# Nanobody designs against a FeoA-like protein

The target is a ferrous iron transporter FeoA-like domain-containing protein from the PVC group.

Target sequence: MSHPDDLHPALSTGRSLMDLKDGEGGIIRANHDRKSAEMGLFPGVRVQMFRNRKHERSLVIGAGEARFLVSRAIAKKVEMEG

Starting nanobody, numbered sequentially along the chain: QVQLQESGGGLVQPGGSLRLSCSASGSISSMYLMGWYRQALGKQRELVANIASDGSTNYIDSVKGRFTISRDNAKNMVYLQMNSLKPEDTAVYFCNALRKRGGDFARADNYWGQGTQVTVSS

Here is the predicted structure of the unmutated complex.
């Protein structure tokens, strides 16, 4: 599959969700993965990283009381503000 | 289904210490991530500290050096030792346990306790 979403975020100050360190919080700027956006990871949602280990397939985040396991493939489609 | 029960909350003066305990009704060795969260009046619930099955821990900046999370899989207990308590630590503290799930994206199976009140005031 050609990965148009593999293009580097151009000049935004945000990083992808994958770039948050353990304990860091942020607000979602955009999510290019439709399923996760529909299930709660949409622009304006505040998330916090609970576990991000570079060699693990998935990371753990929180949004309010909800907890999500998110693959790195999806996490890099989620743009963060600032 | 795992049930969690917090204890150890109470009223304490600034500078004091409390130890919170979280008792699980089942084995916690299968829990990928366990942690303590707090909710102050009028605020959203926030992470305080967590501990993964591999023993790695995380703390929010405001509690680093003052709070210590630990986990005793044999007793099915998670603890939060809170030292040098400040009025801004006043909140209901909740224990959470999270099971690992496969797939690309999933809302995790996680379990919450009912909370224990911590009040820090002179």
């Amino acid at each position: 599959m050609s990965h148009p979403d593999d293009l580097h975020p151009a000049l935004s100050t945000g990083r992808s969700l994958m770039d948050l360190k353990d304990g860091e919080g942020g607000i979602i700027r955009a999510n290019h993965d439709r399923k996760s956006a529909e299930m709660g990871l949409f622009p304006g949602v505040r998330v916090q990283m609970f576990r991000n280990r570079k060699h693990e397939r998935s990371l753990v985040i929180g949004a309010g009381e909800a907890r999500f396991l998110v693959s790195r493939a999806i996490a890099k489609k989620v743009e963060m503000e600032g | 289904q795992v049930q969690l029960q917090e204890s150890g909350g109470g009223l304490v003066q600034p500078g004091g210490s409390l130890r919170l305990s979280c008792s699980a009704s089942g084995s916690i060795s299968s829990m990928y991530l366990m942690g303590w969260y707090r909710q102050a009046l009028g605020k959203q619930r926030e992470l305080v500290a967590n501990i993964a099955s591999d023993g790695s821990t995380n703390y929010i900046d405001s509690v680093k050096g003052r709070f210590t999370i630990s986990r005793d899989n044999a007793k099915n207990m998670v603890y939060l030792q809170m030292n040098s308590l400040k009025p801004e630590d006043t909140a209901v503290y909740f224990c959470n346990a999270l099971r690992k799930r496969g797939g690309d994206f999933a809302r995790a199976d996680n379990y919450w306790g009912q909370g224990t009140q911590v009040t820090v005031s002179s």

Every structure and effect on binding described here comes from a prediction, not a measurement.

## The CDR loops and the target's strands

The first design changes the binder's L33, a CDR1 residue resting against target F50 and V60. L33D is predicted to leave the binder's hold far looser. No reliable pose emerges, probably because burying a carboxylate against nonpolar side chains is costly. The starting nanobody remains the parent sequence, on which the next design builds.

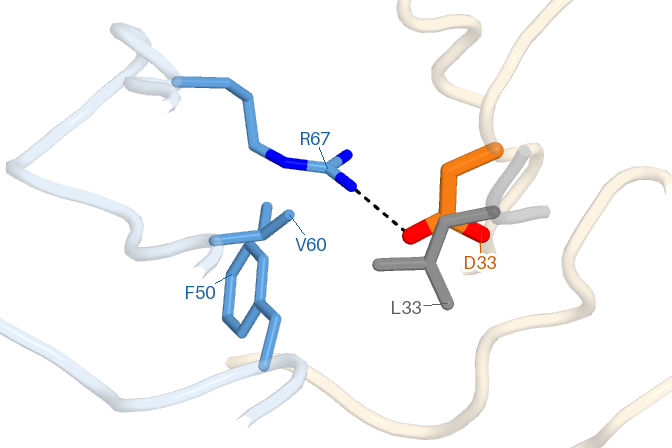
L33D near target F50, V60 and R67, with the old side chain gray, the new one orange and target residues blue. Dashes in these pictures mark polar contacts in a single prediction; the discussion ignores those that don't recur across predictions.

In CDR3, D104 hydrogen-bonds through its backbone to target S71. Introducing D104G keeps predicted affinity about level. Glycine loses those bonds and only grazes target L69, so they seem dispensable here, or offset by new contacts elsewhere. The change is not kept.

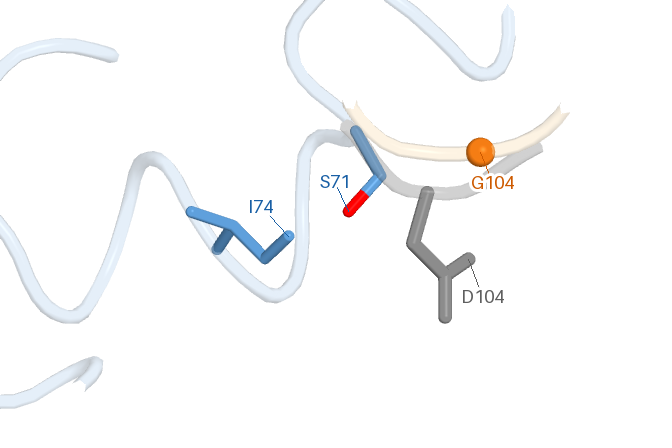
D104G beside target S71 and I74.

N58R and L98K come together. In CDR2, N58 touches target D22 and bonds to the backbone of target F50, while in CDR3, L98 lies against target R67. With both changes, affinity will probably fall steeply, and they are dropped. The complex cannot be modelled with confidence. Lysine may repel target R67, but either change could be responsible.

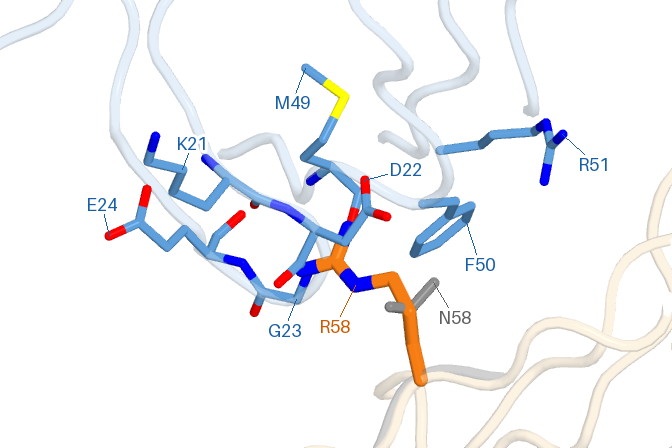
N58R, laid onto the parent's pose, near target D22, G23, F50 and R51.

The next design pairs Y32K with N110Q. The binder's Y32 hydrogen-bonds to target R51 and E56 and covers V60 and L69, while its N110 touches target R67. Under these changes, computed affinity moves upward, making this the parent sequence. K32 forms a salt bridge with target E56, though it sits near the like-charged R51. The longer Q110 reaches the backbone of target E65. Either new bond could explain the gain.

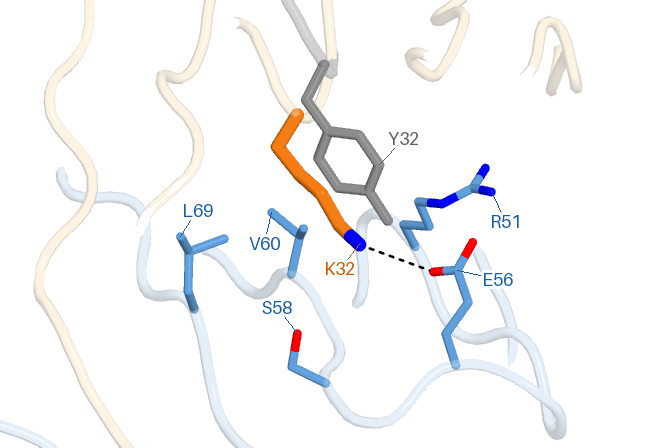
Y32K among target R51, E56, V60 and L69.

D54Y, D104N and A106I follow. The binder's D54 forms a salt bridge with target R51, and its D104 and A106 pair with the backbones of target S71 and L69. This variant is predicted to bind much less strongly than the parent sequence and is discarded. The backbone pairing survives, but Y54 finds no stable partner and the binder's K32 loses its contacts. Lost charge pairs are a plausible cause.

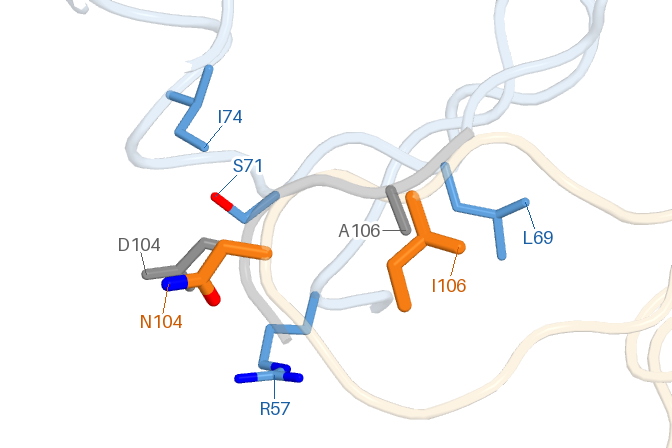
D104N and A106I near target L69, S71 and I74.

S56Y and D104F replace a CDR2 serine bonded to target R51 and the aspartate lying against target S71 and I74. Per the model, binding moves sharply downward, so the parent sequence stands. No dependable pose is found. One or both rings may be too bulky for their sites.

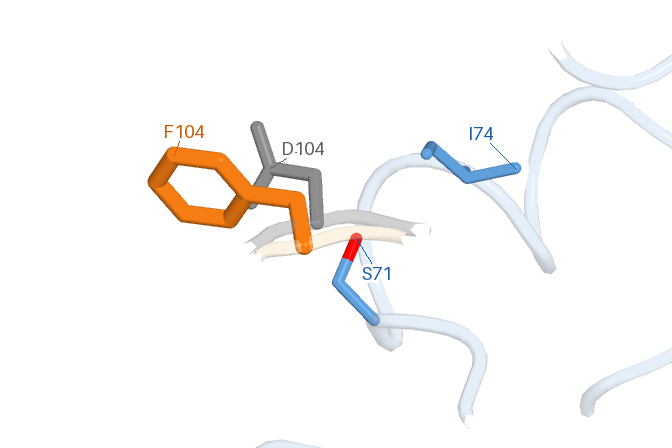
D104F beside target S71 and I74.

The next design carries K32Y, N58Y and A106S. The binder's K32 pairs with target E56, its N58 touches target D22, and its A106 bonds to the backbone of target L69. These changes leave the predicted hold tighter and give a new parent sequence. Y32 again covers target V60 and L69, with no positive charge beside R51. Y58 spreads over target D22 and G23, and S106 keeps the backbone bond. Broader aromatic contact may help, though no change is isolated. Since position 32 is tyrosine again, lysine there is evidently not essential.

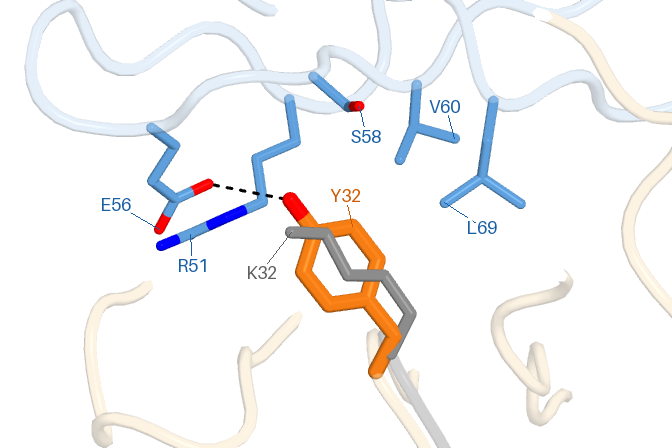
K32Y among target R51, E56, V60 and L69.

## CDR3 along the target's R67–S71 strand

The binder's A108 touches target R67 and pairs with its backbone. Introducing A108M raises predicted affinity greatly, and this becomes the parent sequence. Methionine preserves the backbone bond while reaching across target V60, R67, F68 and L69. Its long, flexible, nonpolar side chain probably fills space that alanine leaves empty.

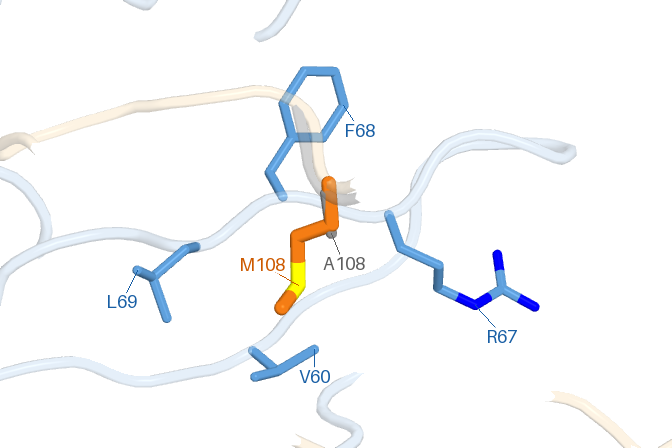
A108M against target V60, R67, F68 and L69.

L33M, A52V and F105I are tried together. The binder's L33 touches target R51 and V60, its A52 touches target R51, and its F105 nestles among target S36, M39, L41, F68 and V70. With these changes, affinity will probably decrease, and none is retained. V52 still meets target R51, but M33 loses V60, and I105 trades L41 and F68 for K35 and I74. Poorer filling of either nonpolar site could be the reason.

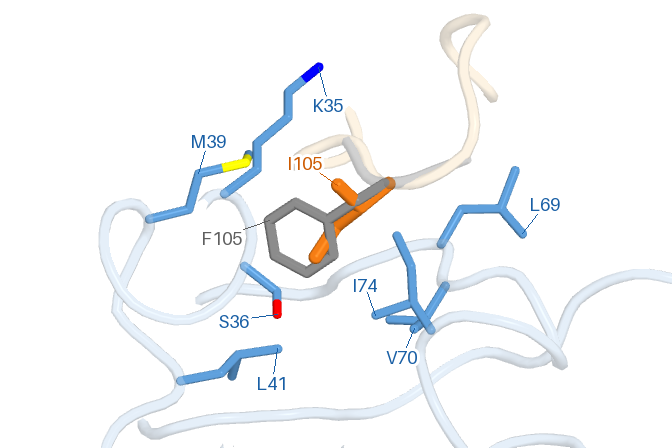
F105I among target K35, S36, M39, L41, V70 and I74.

Y58R and M108A replace the tyrosine that covers target D22 and G23 and the methionine that spans V60 and the neighboring strand. Under this pair, modelled affinity moves far downward, so the parent sequence stays. R58 touches target D22 without forming a salt bridge, and A108 no longer reaches target V60 or F68. Undoing A108M likely explains much of the drop.

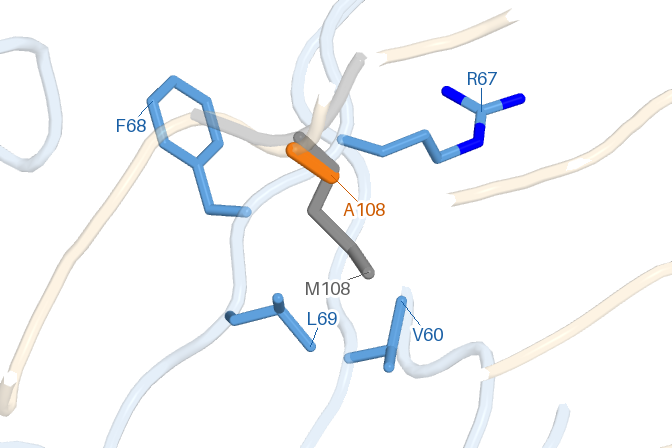
M108A beside target V60, R67, F68 and L69.

L33E, D104V and F105W alter binder residues that meet target R51 and V60, S71 and I74, and the pocket around M39, respectively. In the prediction, this variant binds far less strongly than the parent sequence and is set aside. W105 keeps the pocket contacts and V104 keeps its backbone pairing, but E33 loses target V60 and only brushes R51. As with L33D, an acid at this nonpolar site is a likely culprit.

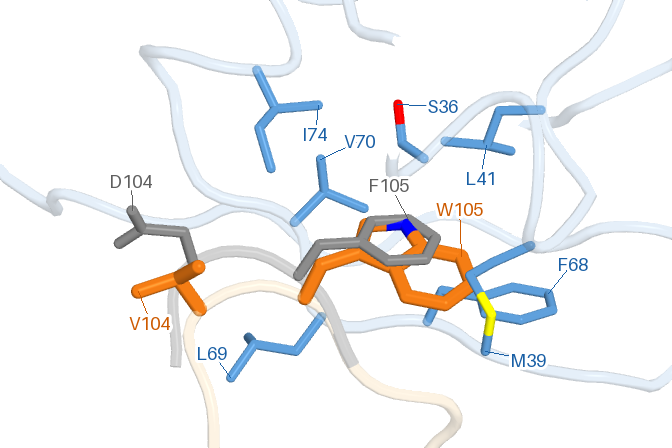
F105W and D104V near target S36, M39, L41, F68, V70 and I74.

R107L changes a CDR3 arginine that leans on target F68. Per the model, binding moves neither up nor down to any clear degree, and arginine stays. Leucine touches target F68 and also A66, suggesting that this contact needs no positive charge.

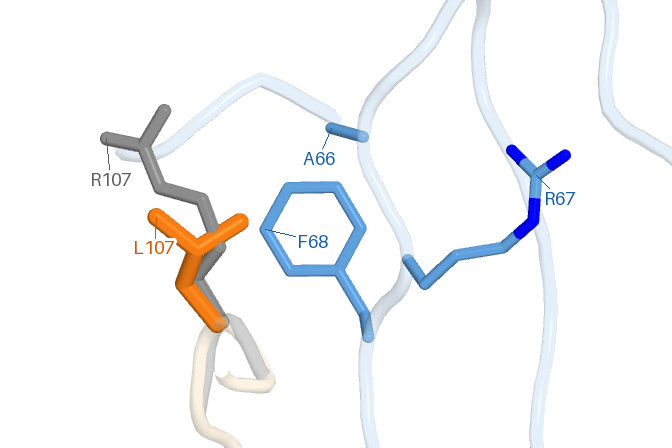
R107L beside target A66, R67 and F68.

## CDR2 and the flanking contacts

S56K, D104L and Q110S replace binder residues that hydrogen-bond to target R51, S71 and the E65 backbone, respectively. They leave the computed hold much looser and are not adopted. L104 retains the bonds to target S71, but K56 and S110 lose theirs, making only faint contact with target R53 and R67. Those losses may matter, as may placing lysine near target arginines.

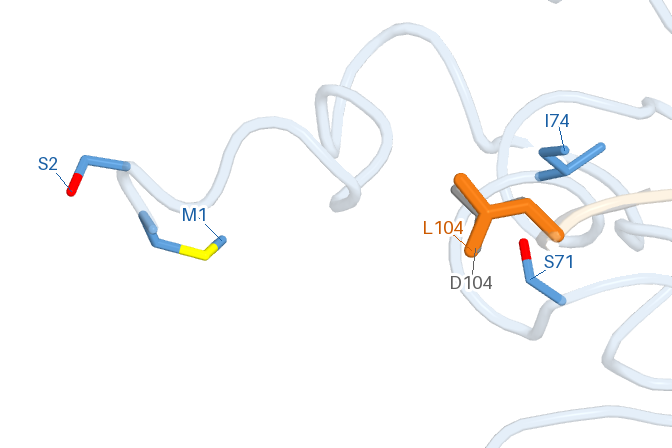
D104L near target S71 and I74.

Next come S56T, Y58N and M108L. The binder's S56 bonds to target R51, its Y58 covers target D22 and G23, and its M108 spans target V60 and R67 to L69. Introducing them lowers predicted affinity, leaving the parent sequence in place. L108 reaches the same residues as methionine, and T56 adds hydrogen bonds. However, N58 gives up target G23, and the binder's D54 loses its salt bridge, so the cost may lie in CDR2.

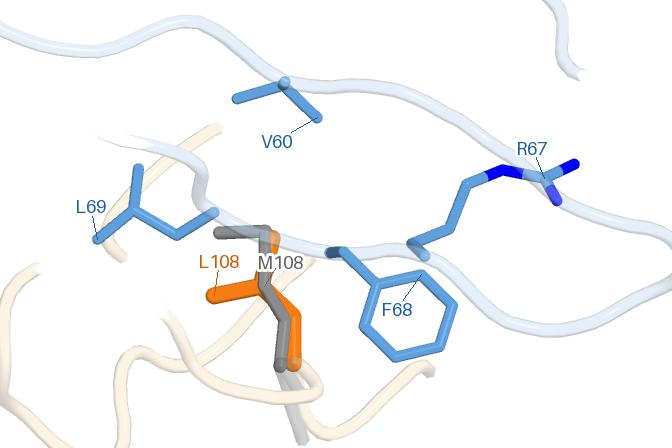
M108L against target V60, R67, F68 and L69.

Y58T alone removes the ring that lies over target D22 and G23 and bonds to the D22 backbone. With this change, affinity will probably decrease, so tyrosine stays. Threonine hydrogen-bonds to target D22 and R53 but loses G23. The ring's broad contact appears more valuable than these polar bonds.

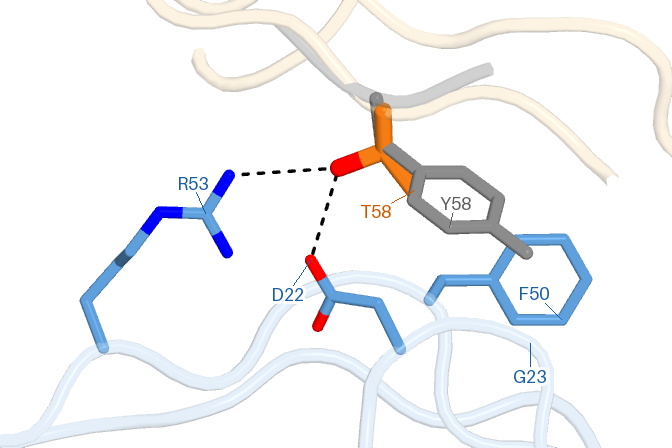
Y58T near target D22, G23, F50 and R53.

D54M, Y58F and L98E change the binder's salt-bridge partner for target R51, the same tyrosine, and the leucine against target R67. Under these changes, predicted affinity falls steeply, and they are dropped. E98 gains a salt bridge with target R67, but M54 makes no lasting contact. F58 keeps the ring contacts without the hydrogen bond. As with D54Y, losing the aspartate may be costly.

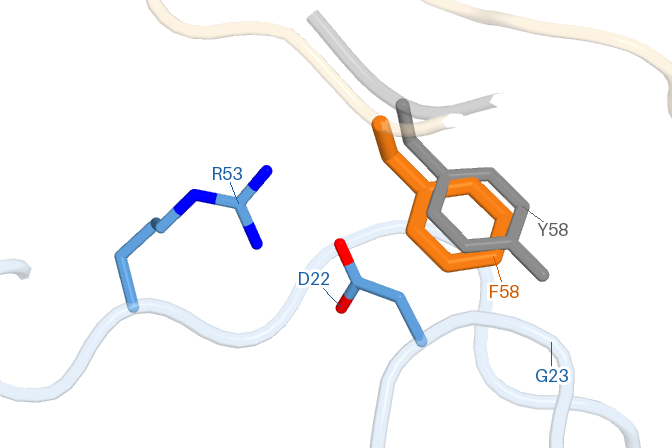
Y58F near target D22, G23 and R53.

L33F and K100L change the CDR1 leucine against target R51 and V60 and a CDR3 lysine against target L69. The model suggests that this variant binds far less strongly than the parent sequence, and it is not kept. Both new side chains touch the same residues as before, which explains little. The binder's Y37 and N50 lose contact with target F50, hinting that the larger ring disturbs its neighbors.

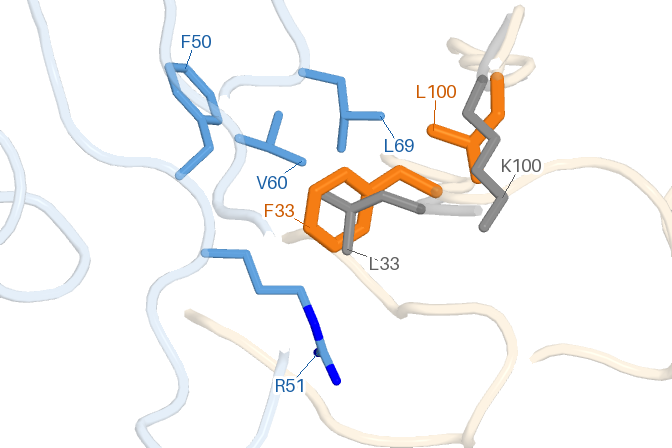
L33F and K100L near target F50, R51, V60 and L69.

## The whole interface

The best design carries N58Y, A106S, A108M and N110Q. It has a confidently modelled interface and is predicted to bind far better than the starting nanobody.

Final sequence: QVQLQESGGGLVQPGGSLRLSCSASGSISSMYLMGWYRQALGKQRELVANIASDGSTYYIDSVKGRFTISRDNAKNMVYLQMNSLKPEDTAVYFCNALRKRGGDFSRMDQYWGQGTQVTVSS

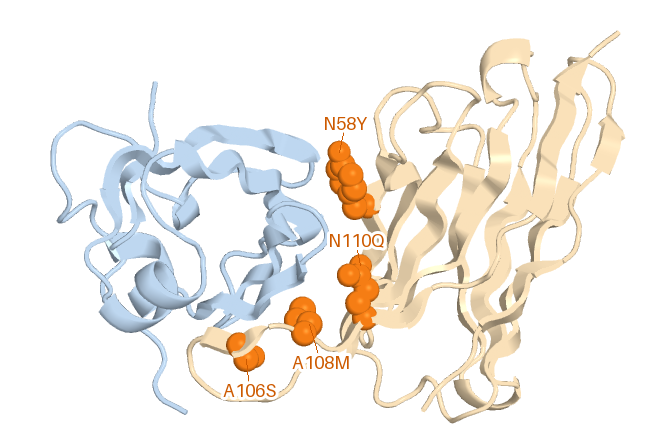
The final complex, with the target pale blue, the binder pale orange and side chains that differ from the start shown as orange spheres.

The predictions favor a CDR3 that pairs its backbone with the target's R67–S71 strand and places a long nonpolar side chain, best methionine, at binder position 108 against target V60, F68 and L69. They also favor tyrosine at binder position 58 over target D22 and G23, and leucine at 33 against target V60. With less certainty, since the evidence comes from combined changes, they favor keeping the binder's F105 in the pocket around target M39, its D54 and a small polar residue at 56 facing target R51, and its Q110 reaching target E65.

Binder position 107 tolerates leucine, and 104 tolerates glycine. The predictions argue against an acid at 33 and against shrinking 58 or 108. More tentatively, they disfavor new positive charges beside the target's arginines and bulky hydrophobic residues at binder position 104.